Scientist: A phenylalanine sits in a loop just past an exposed strand on our target, an ApeI dehydratase-like domain-containing protein from Pseudomonadota. How does the minibinder meet it?

Target sequence: MNPLLPEVLAVRRKCNESDELDEREASARVVLDLHVPPALAHFPGHFPGLPILPGVVQIDWAVRLARLHLPGCCAGAFSALEGIKFQALVLPDARLELALFWNAAKDRLEFSYANGQRKYSTGRLVFGAAA

Starting binder: PFKRDKALDEPDNQQLFLGLMSKRFIRRYRRRLREEVEANGGRLSVPAMVRIFYEVEAEERREQQ

The predicted pose of the binder on its target:
Amino acid sequence: MNPLLPEVLAVRRKCNESDELDEREASARVVLDLHVPPALAHFPGHFPGLPILPGVVQIDWAVRLARLHLPGCCAGAFSALEGIKFQALVLPDARLELALFWNAAKDRLEFSYANGQRKYSTGRLVFGAAA
Amino acid sequence: PFKRDKALDEPDNQQLFLGLMSKRFIRRYRRRLREEVEANGGRLSVPAMVRIFYEVEAEERREQQ
């Protein structure tokens, strides 16, 4: 059975001296340390000899992980992509930091994939009001 | 309704978004996304974007054999 999702190695939330005033910010932000397994189901056939994680899968992962880790995130209907940039290819065995921010005031999920100074992708997904 | 991000029209960004797919793949994918939007009252889900990606990939693979 080939995995469809990355391995989550760590979940990091803001926790510092501002915790009493930032509980809503802490529940709106998370950084996930991810590993992209070589056996990932998204790699076969894409491309033979050069496995590459499609950017649309990176967007899908951001939404799925945001729904699991950010309470109240992304309940409305998805309606737009904004500011999407893909700056580097994600290959098998990649270690990624996925930063997620749910901006409830604007109904936007912000994401970025990086590894230290290497930036892989960033963008925003817009969700409408829940019907 | 679904609004497409114009940044995805940049050639390098488009190639990285779709994983270095051919121009023919990109054309088919965009057409299939448009058809999905029209068939679903102007809406498009992220899971549908992924599903359509792999449907087009499978079609392309069959035609190259």

Colleague: That is target Phe86, touched by binder Leu8, Leu16 and Phe17. The binder's opening loop follows the strand, while its third helix covers target Val56 and reaches His42 and His46. All structures here are modelled, and every effect on binding comes from a computed score rather than a measurement.

Scientist: What does arginine in place of the binder's loop residue Leu20 do?

Colleague: Predicted affinity is about the same, so the starting design remains the current lead. Leucine rests against target Phe47, Ile52 and Leu89, whereas arginine keeps only Ile52. The contacts don't explain why that loss is tolerated.

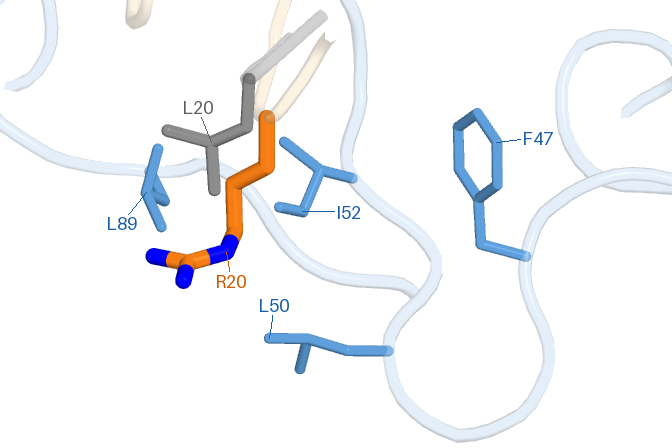
Arginine in place of Leu20 near target Phe47, Ile52 and Leu89, with the old side chain gray, the new one orange and target residues blue. Throughout, dashed lines are the polar contacts of just the one model drawn; some don't hold up in repeat predictions, and the text doesn't count them.

Scientist: And glutamine in place of Leu18, in the first helix?

Colleague: This variant is predicted to bind better and becomes the current lead. Leucine only grazes target His46 and Gly55, while glutamine lies against Phe86 and Leu89. The binder also shifts, its Lys6 forming a salt bridge with target Glu82, so the benefit may come from the whole rearrangement.

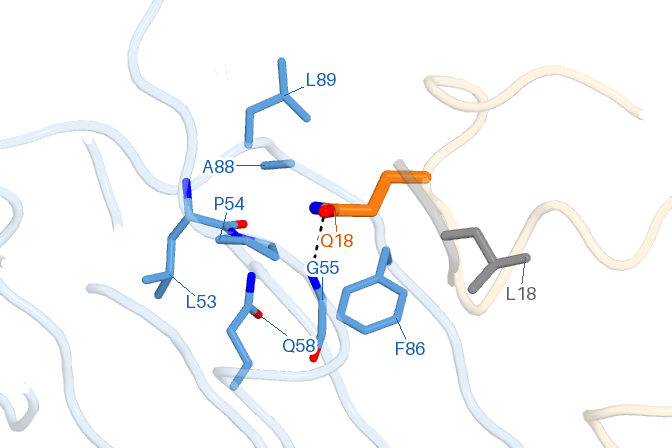
Glutamine in place of Leu18 near target Gly55, Phe86 and Leu89, with the old binder overlaid on the new pose.

Scientist: What about valine in place of Leu44, in a binder loop?

Colleague: Predicted affinity is far lower. Either residue merely brushes target Phe78, so local contacts offer no explanation. Farther away, binder Phe2 loses target Phe78 and Ser79, and binder Lys3 loses its backbone hydrogen bond to Ser79, suggesting a loosened opening loop.

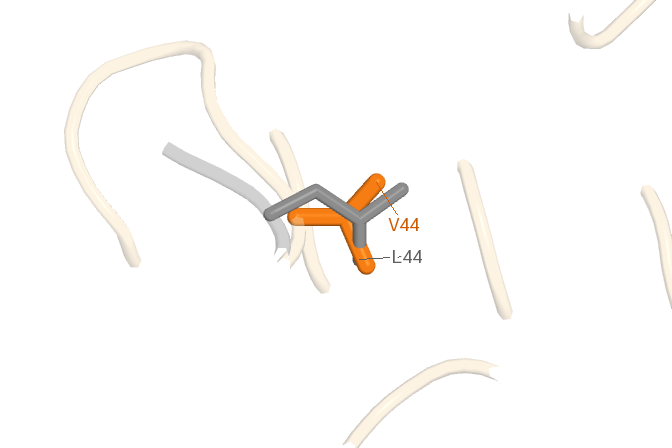
Valine in place of Leu44, with no target residue near enough to show.

Scientist: Arginine in place of Met21, in the loop after the first helix?

Colleague: The score is essentially unchanged, and methionine stays. Both long side chains lean on target Phe47, although the variant loses the hydrogen bond from binder Glu57 to target His46.

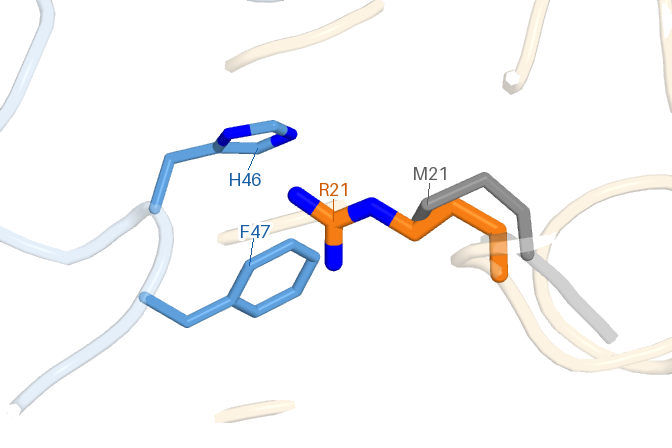
Arginine in place of Met21 beside target His46 and Phe47.

Scientist: Tryptophan in place of Phe2, in the opening loop?

Colleague: It is predicted to bind about equally well and isn't kept. The larger ring adds target Ala80 to existing contacts with Phe78 and Ser79, but binder Lys6 loses its salt bridge, perhaps cancelling the gain.

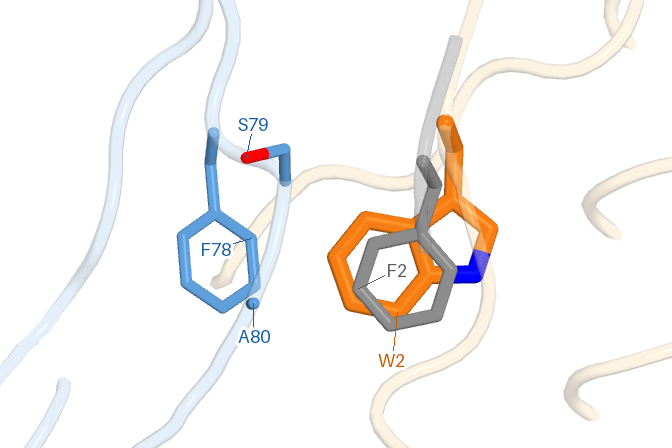
Tryptophan in place of Phe2 beside target Phe78, Ser79 and Ala80.

Scientist: How does arginine in place of Val46, in the third helix, fare?

Colleague: It is predicted to weaken binding greatly. Valine nestles against target Ile59, Asp60 and Phe78, whereas the arginine variant cannot be placed reliably. A long, charged side chain probably fits this largely nonpolar spot poorly, despite the aspartate.

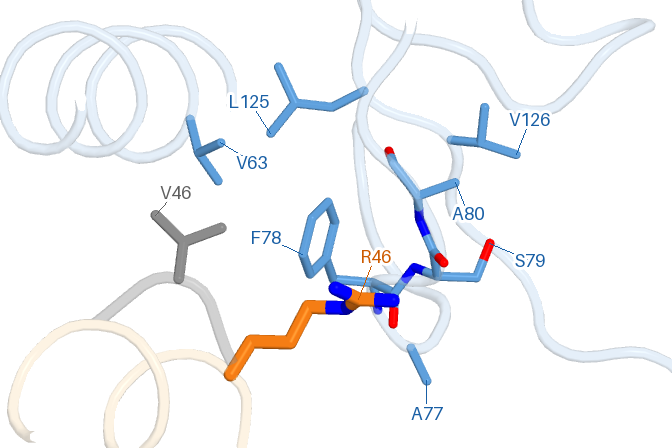
Arginine in place of Val46, overlaid on the earlier pose near target Val63, Phe78 and Leu125.

Scientist: Suppose we combine two loop mutations, tryptophan in place of Arg4 and arginine in place of Met21?

Colleague: The pair is predicted to boost binding greatly, and both enter the current lead. Arg4 has no lasting contact, but Trp4 settles on target Leu81. In the shifted pose, binder Phe2 and Asp5 also reach that leucine, and Lys3 forms a backbone hydrogen bond with it. Binder Arg21 only skims target His46 and Phe47. Since that mutation alone changes little, tryptophan probably drives the gain by securing the loop along the strand, though the two may cooperate.

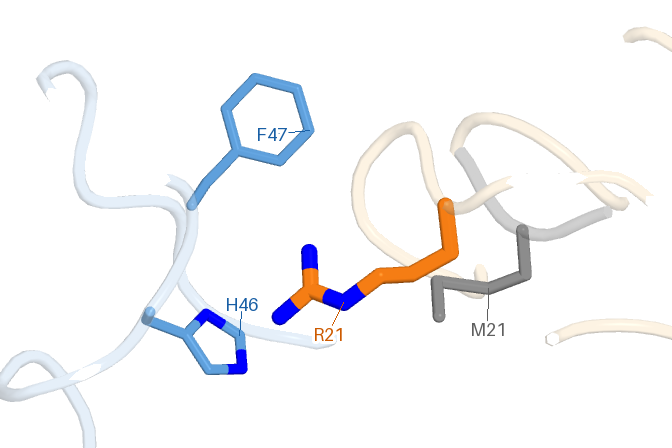
Arginine in place of Met21 in the double variant, beside target His46 and Phe47.

Scientist: Lysine in place of Leu16, in the first helix?

Colleague: Predicted affinity holds level, so leucine stays. Both touch target Phe86, Gln87 and Leu89; lysine's hydrocarbon stem plausibly stands in for leucine.

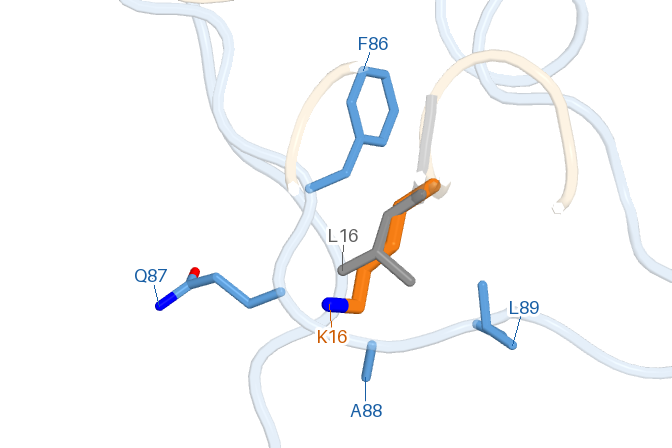
Lysine in place of Leu16 beside target Phe86, Gln87 and Leu89.

Scientist: What about leucine in place of Phe17 in that helix, with leucine in place of Gly19 just beyond it?

Colleague: That variant is far inferior by the score. Phe17 lies against target Gly55, Val56 and Phe86 and makes a backbone hydrogen bond with Gly55, while binder Gly19 grazes target Phe47 and Ile52. Neither leucine holds a contact. Losing the ring, losing glycine's flexibility, or both could be responsible.

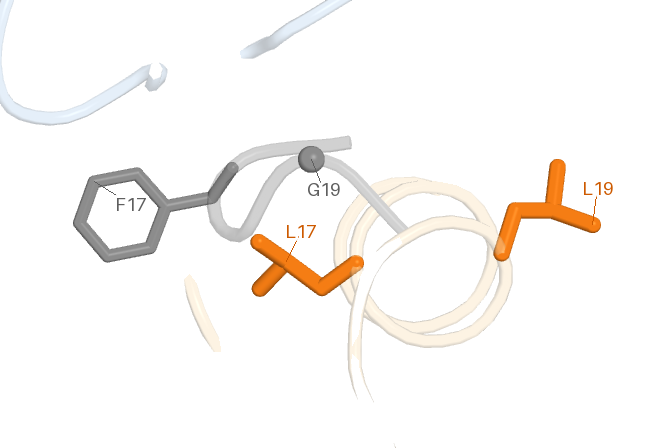
Leucines in place of Phe17 and Gly19, with the old binder overlaid on the new pose and no target residue near enough to show.

Scientist: And tryptophan in place of Leu16?

Colleague: It is predicted to bind worse. Tryptophan retains leucine's target partners and adds Ala88, so the contacts alone don't explain it. Given that lysine is tolerated, this surface may suit a flexible chain more than a bulky, rigid ring.

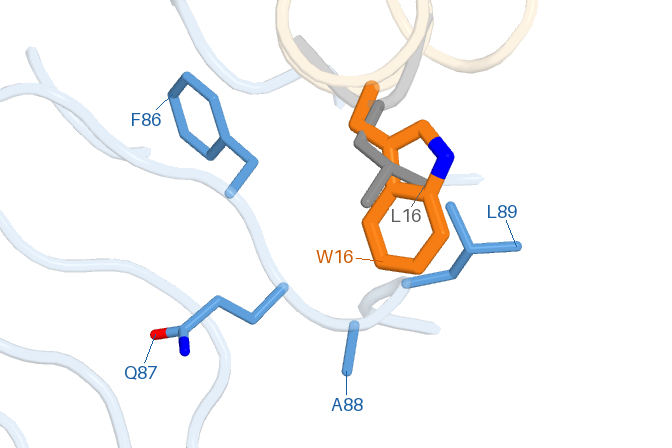
Tryptophan in place of Leu16 beside target Phe86, Gln87, Ala88 and Leu89.

Scientist: Leucine in place of Asp5, in the opening loop, together with leucine in place of Val46?

Colleague: Predicted affinity is much lower. Asp5 hydrogen-bonds to the backbone of target Gly83 and Ile84, which a leucine side chain cannot do, and Leu5 finds no stable partner. Binder Leu46 keeps valine's contacts and adds target Val63, but the pose moves and binder Phe2 loses much of its packing. Either mutation could contribute.

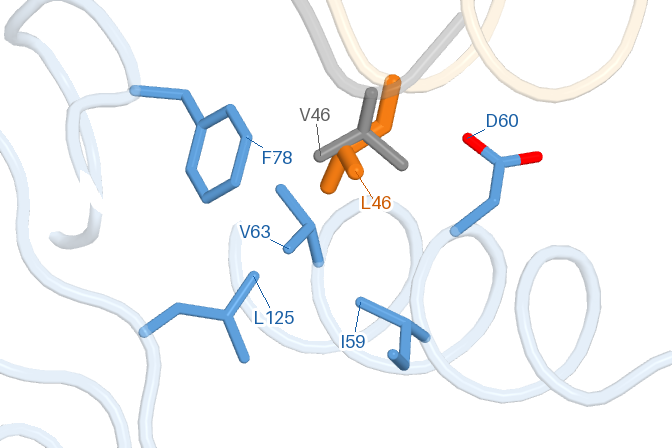
Leucine in place of Val46 near target Ile59, Asp60, Val63 and Phe78.

Scientist: What does isoleucine in place of Asp5 do alone?

Colleague: It is predicted to diminish binding. Aspartate's hydrogen bonds disappear, along with its contacts to target Leu81, Glu82 and Ile84, and isoleucine replaces none of them. The binder shifts, and its Phe2 and Lys3 let go of target Leu81. Aspartate seems to pin this loop to the target's backbone.

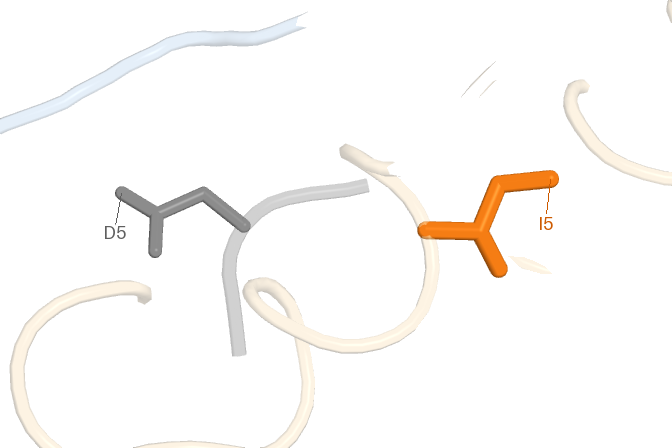
Isoleucine in place of Asp5, with the old binder overlaid on the new pose and no target residue near enough to show.

Scientist: Methionine in place of Leu20?

Colleague: This variant is predicted to bind far worse. Methionine keeps target Ile52 but trades Leu89 for Phe47, and binder Asp5, Leu8 and Leu16 lose target Ile84, Phe86 and Gln87, respectively. Arginine gives up Leu89 harmlessly in the starting design, so those wider losses seem the likelier cause.

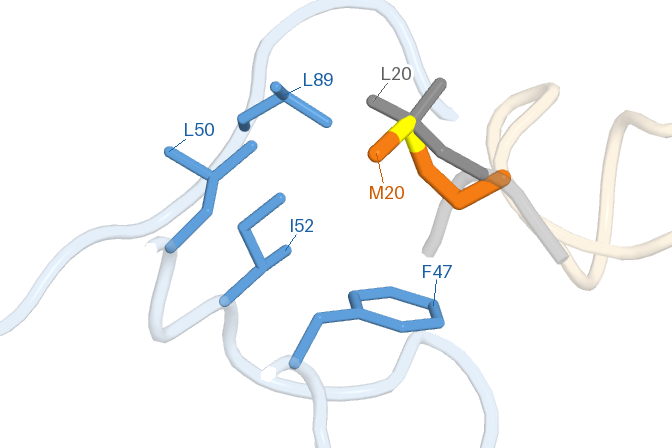
Methionine in place of Leu20 near target Phe47, Ile52 and Leu89.

Scientist: What does valine in place of Leu44 do in the current lead?

Colleague: Here it is superior by the score and is carried forward. Both side chains still hardly reach target Phe78, but binder Tyr54 gains a hydrogen bond to the backbone of target His42. The binder now carries Trp4 and Arg21, so the reversal presumably reflects that background and its pose.

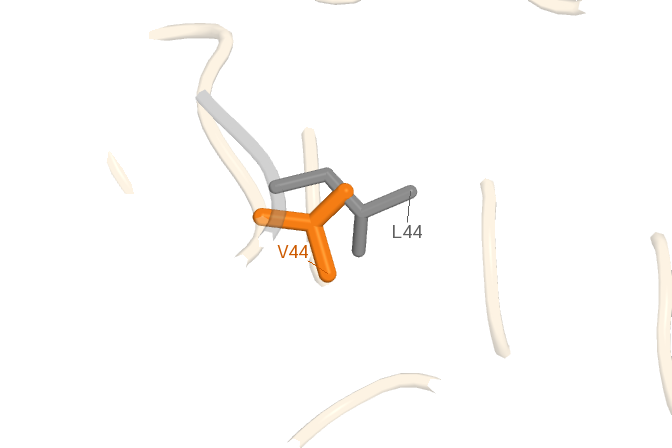
Valine in place of Leu44, with no target residue close enough to appear.

Scientist: Tyrosine in place of Phe17?

Colleague: It is predicted to weaken binding sharply. Phenylalanine's close packing and backbone bond give way to glancing contacts with target Leu53, Gly55 and Leu89, and binder Trp4 loses target Leu81. The added hydroxyl may be hard to accommodate in this nonpolar spot.

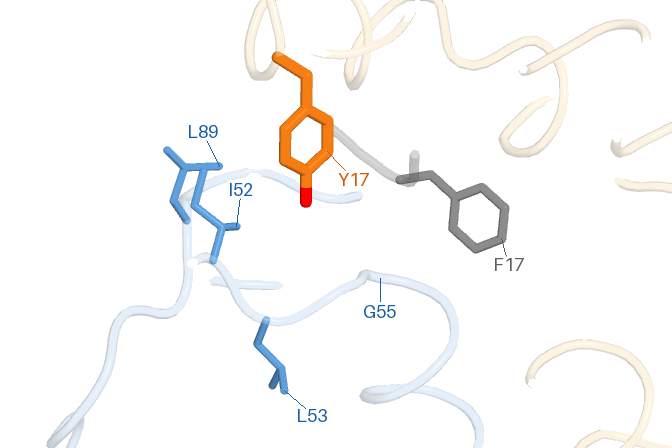
Tyrosine in place of Phe17 near target Leu53, Gly55 and Leu89, with the old binder overlaid on the new pose.

Scientist: And tyrosine in place of Arg21?

Colleague: Predicted affinity is lower. In the current lead, arginine touches and hydrogen-bonds to target His46; tyrosine does both and adds Phe47. The cost may lie elsewhere, as binder Trp4 and Leu16 lose target Leu81 and Gln87, and binder Phe17 loses its backbone bond.

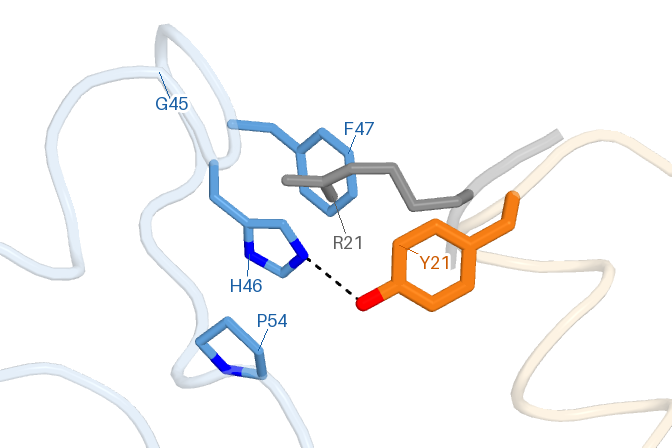
Tyrosine in place of Arg21 beside target His46 and Phe47.

Scientist: Which design comes out best overall?

Colleague: The one with tryptophan in place of Arg4, glutamine in place of Leu18, arginine in place of Met21 and valine in place of Leu44. It is predicted to bind far better than the start, with a confidently modelled interface.

Final binder: PFKWDKALDEPDNQQLFQGLRSKRFIRRYRRRLREEVEANGGRVSVPAMVRIFYEVEAEERREQQ

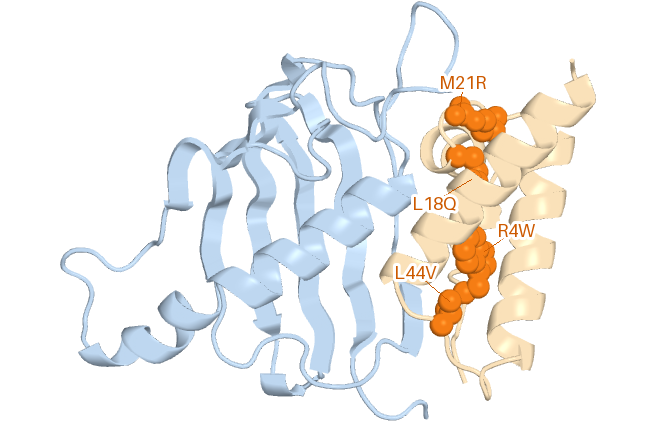
The final complex, with the target pale blue, the binder pale orange and the changed side chains as orange spheres.

Scientist: So what does this target want from a binder?

Colleague: The predictions favor an opening loop fastened along the target's strand, with aromatic side chains at binder positions 2 and 4 on target Leu81, backbone pairing at 3, and aspartate at 5 bonding to target Gly83 and Ile84. Around target Phe86, they favor phenylalanine at binder position 17, leucine or lysine at 16, and glutamine over leucine at 18. Compact valine suits binder position 46, while the best design meets the target's histidines with hydrogen bonds from Arg21, Tyr54 and Glu57.

They disfavor nonpolar replacements at binder position 5, tryptophan at 16, tyrosine at 17 or 21, methionine at 20 and arginine at 46. Valine at 44 depends on its background, and an extra local contact counts for little when the rest of the modelled interface loosens.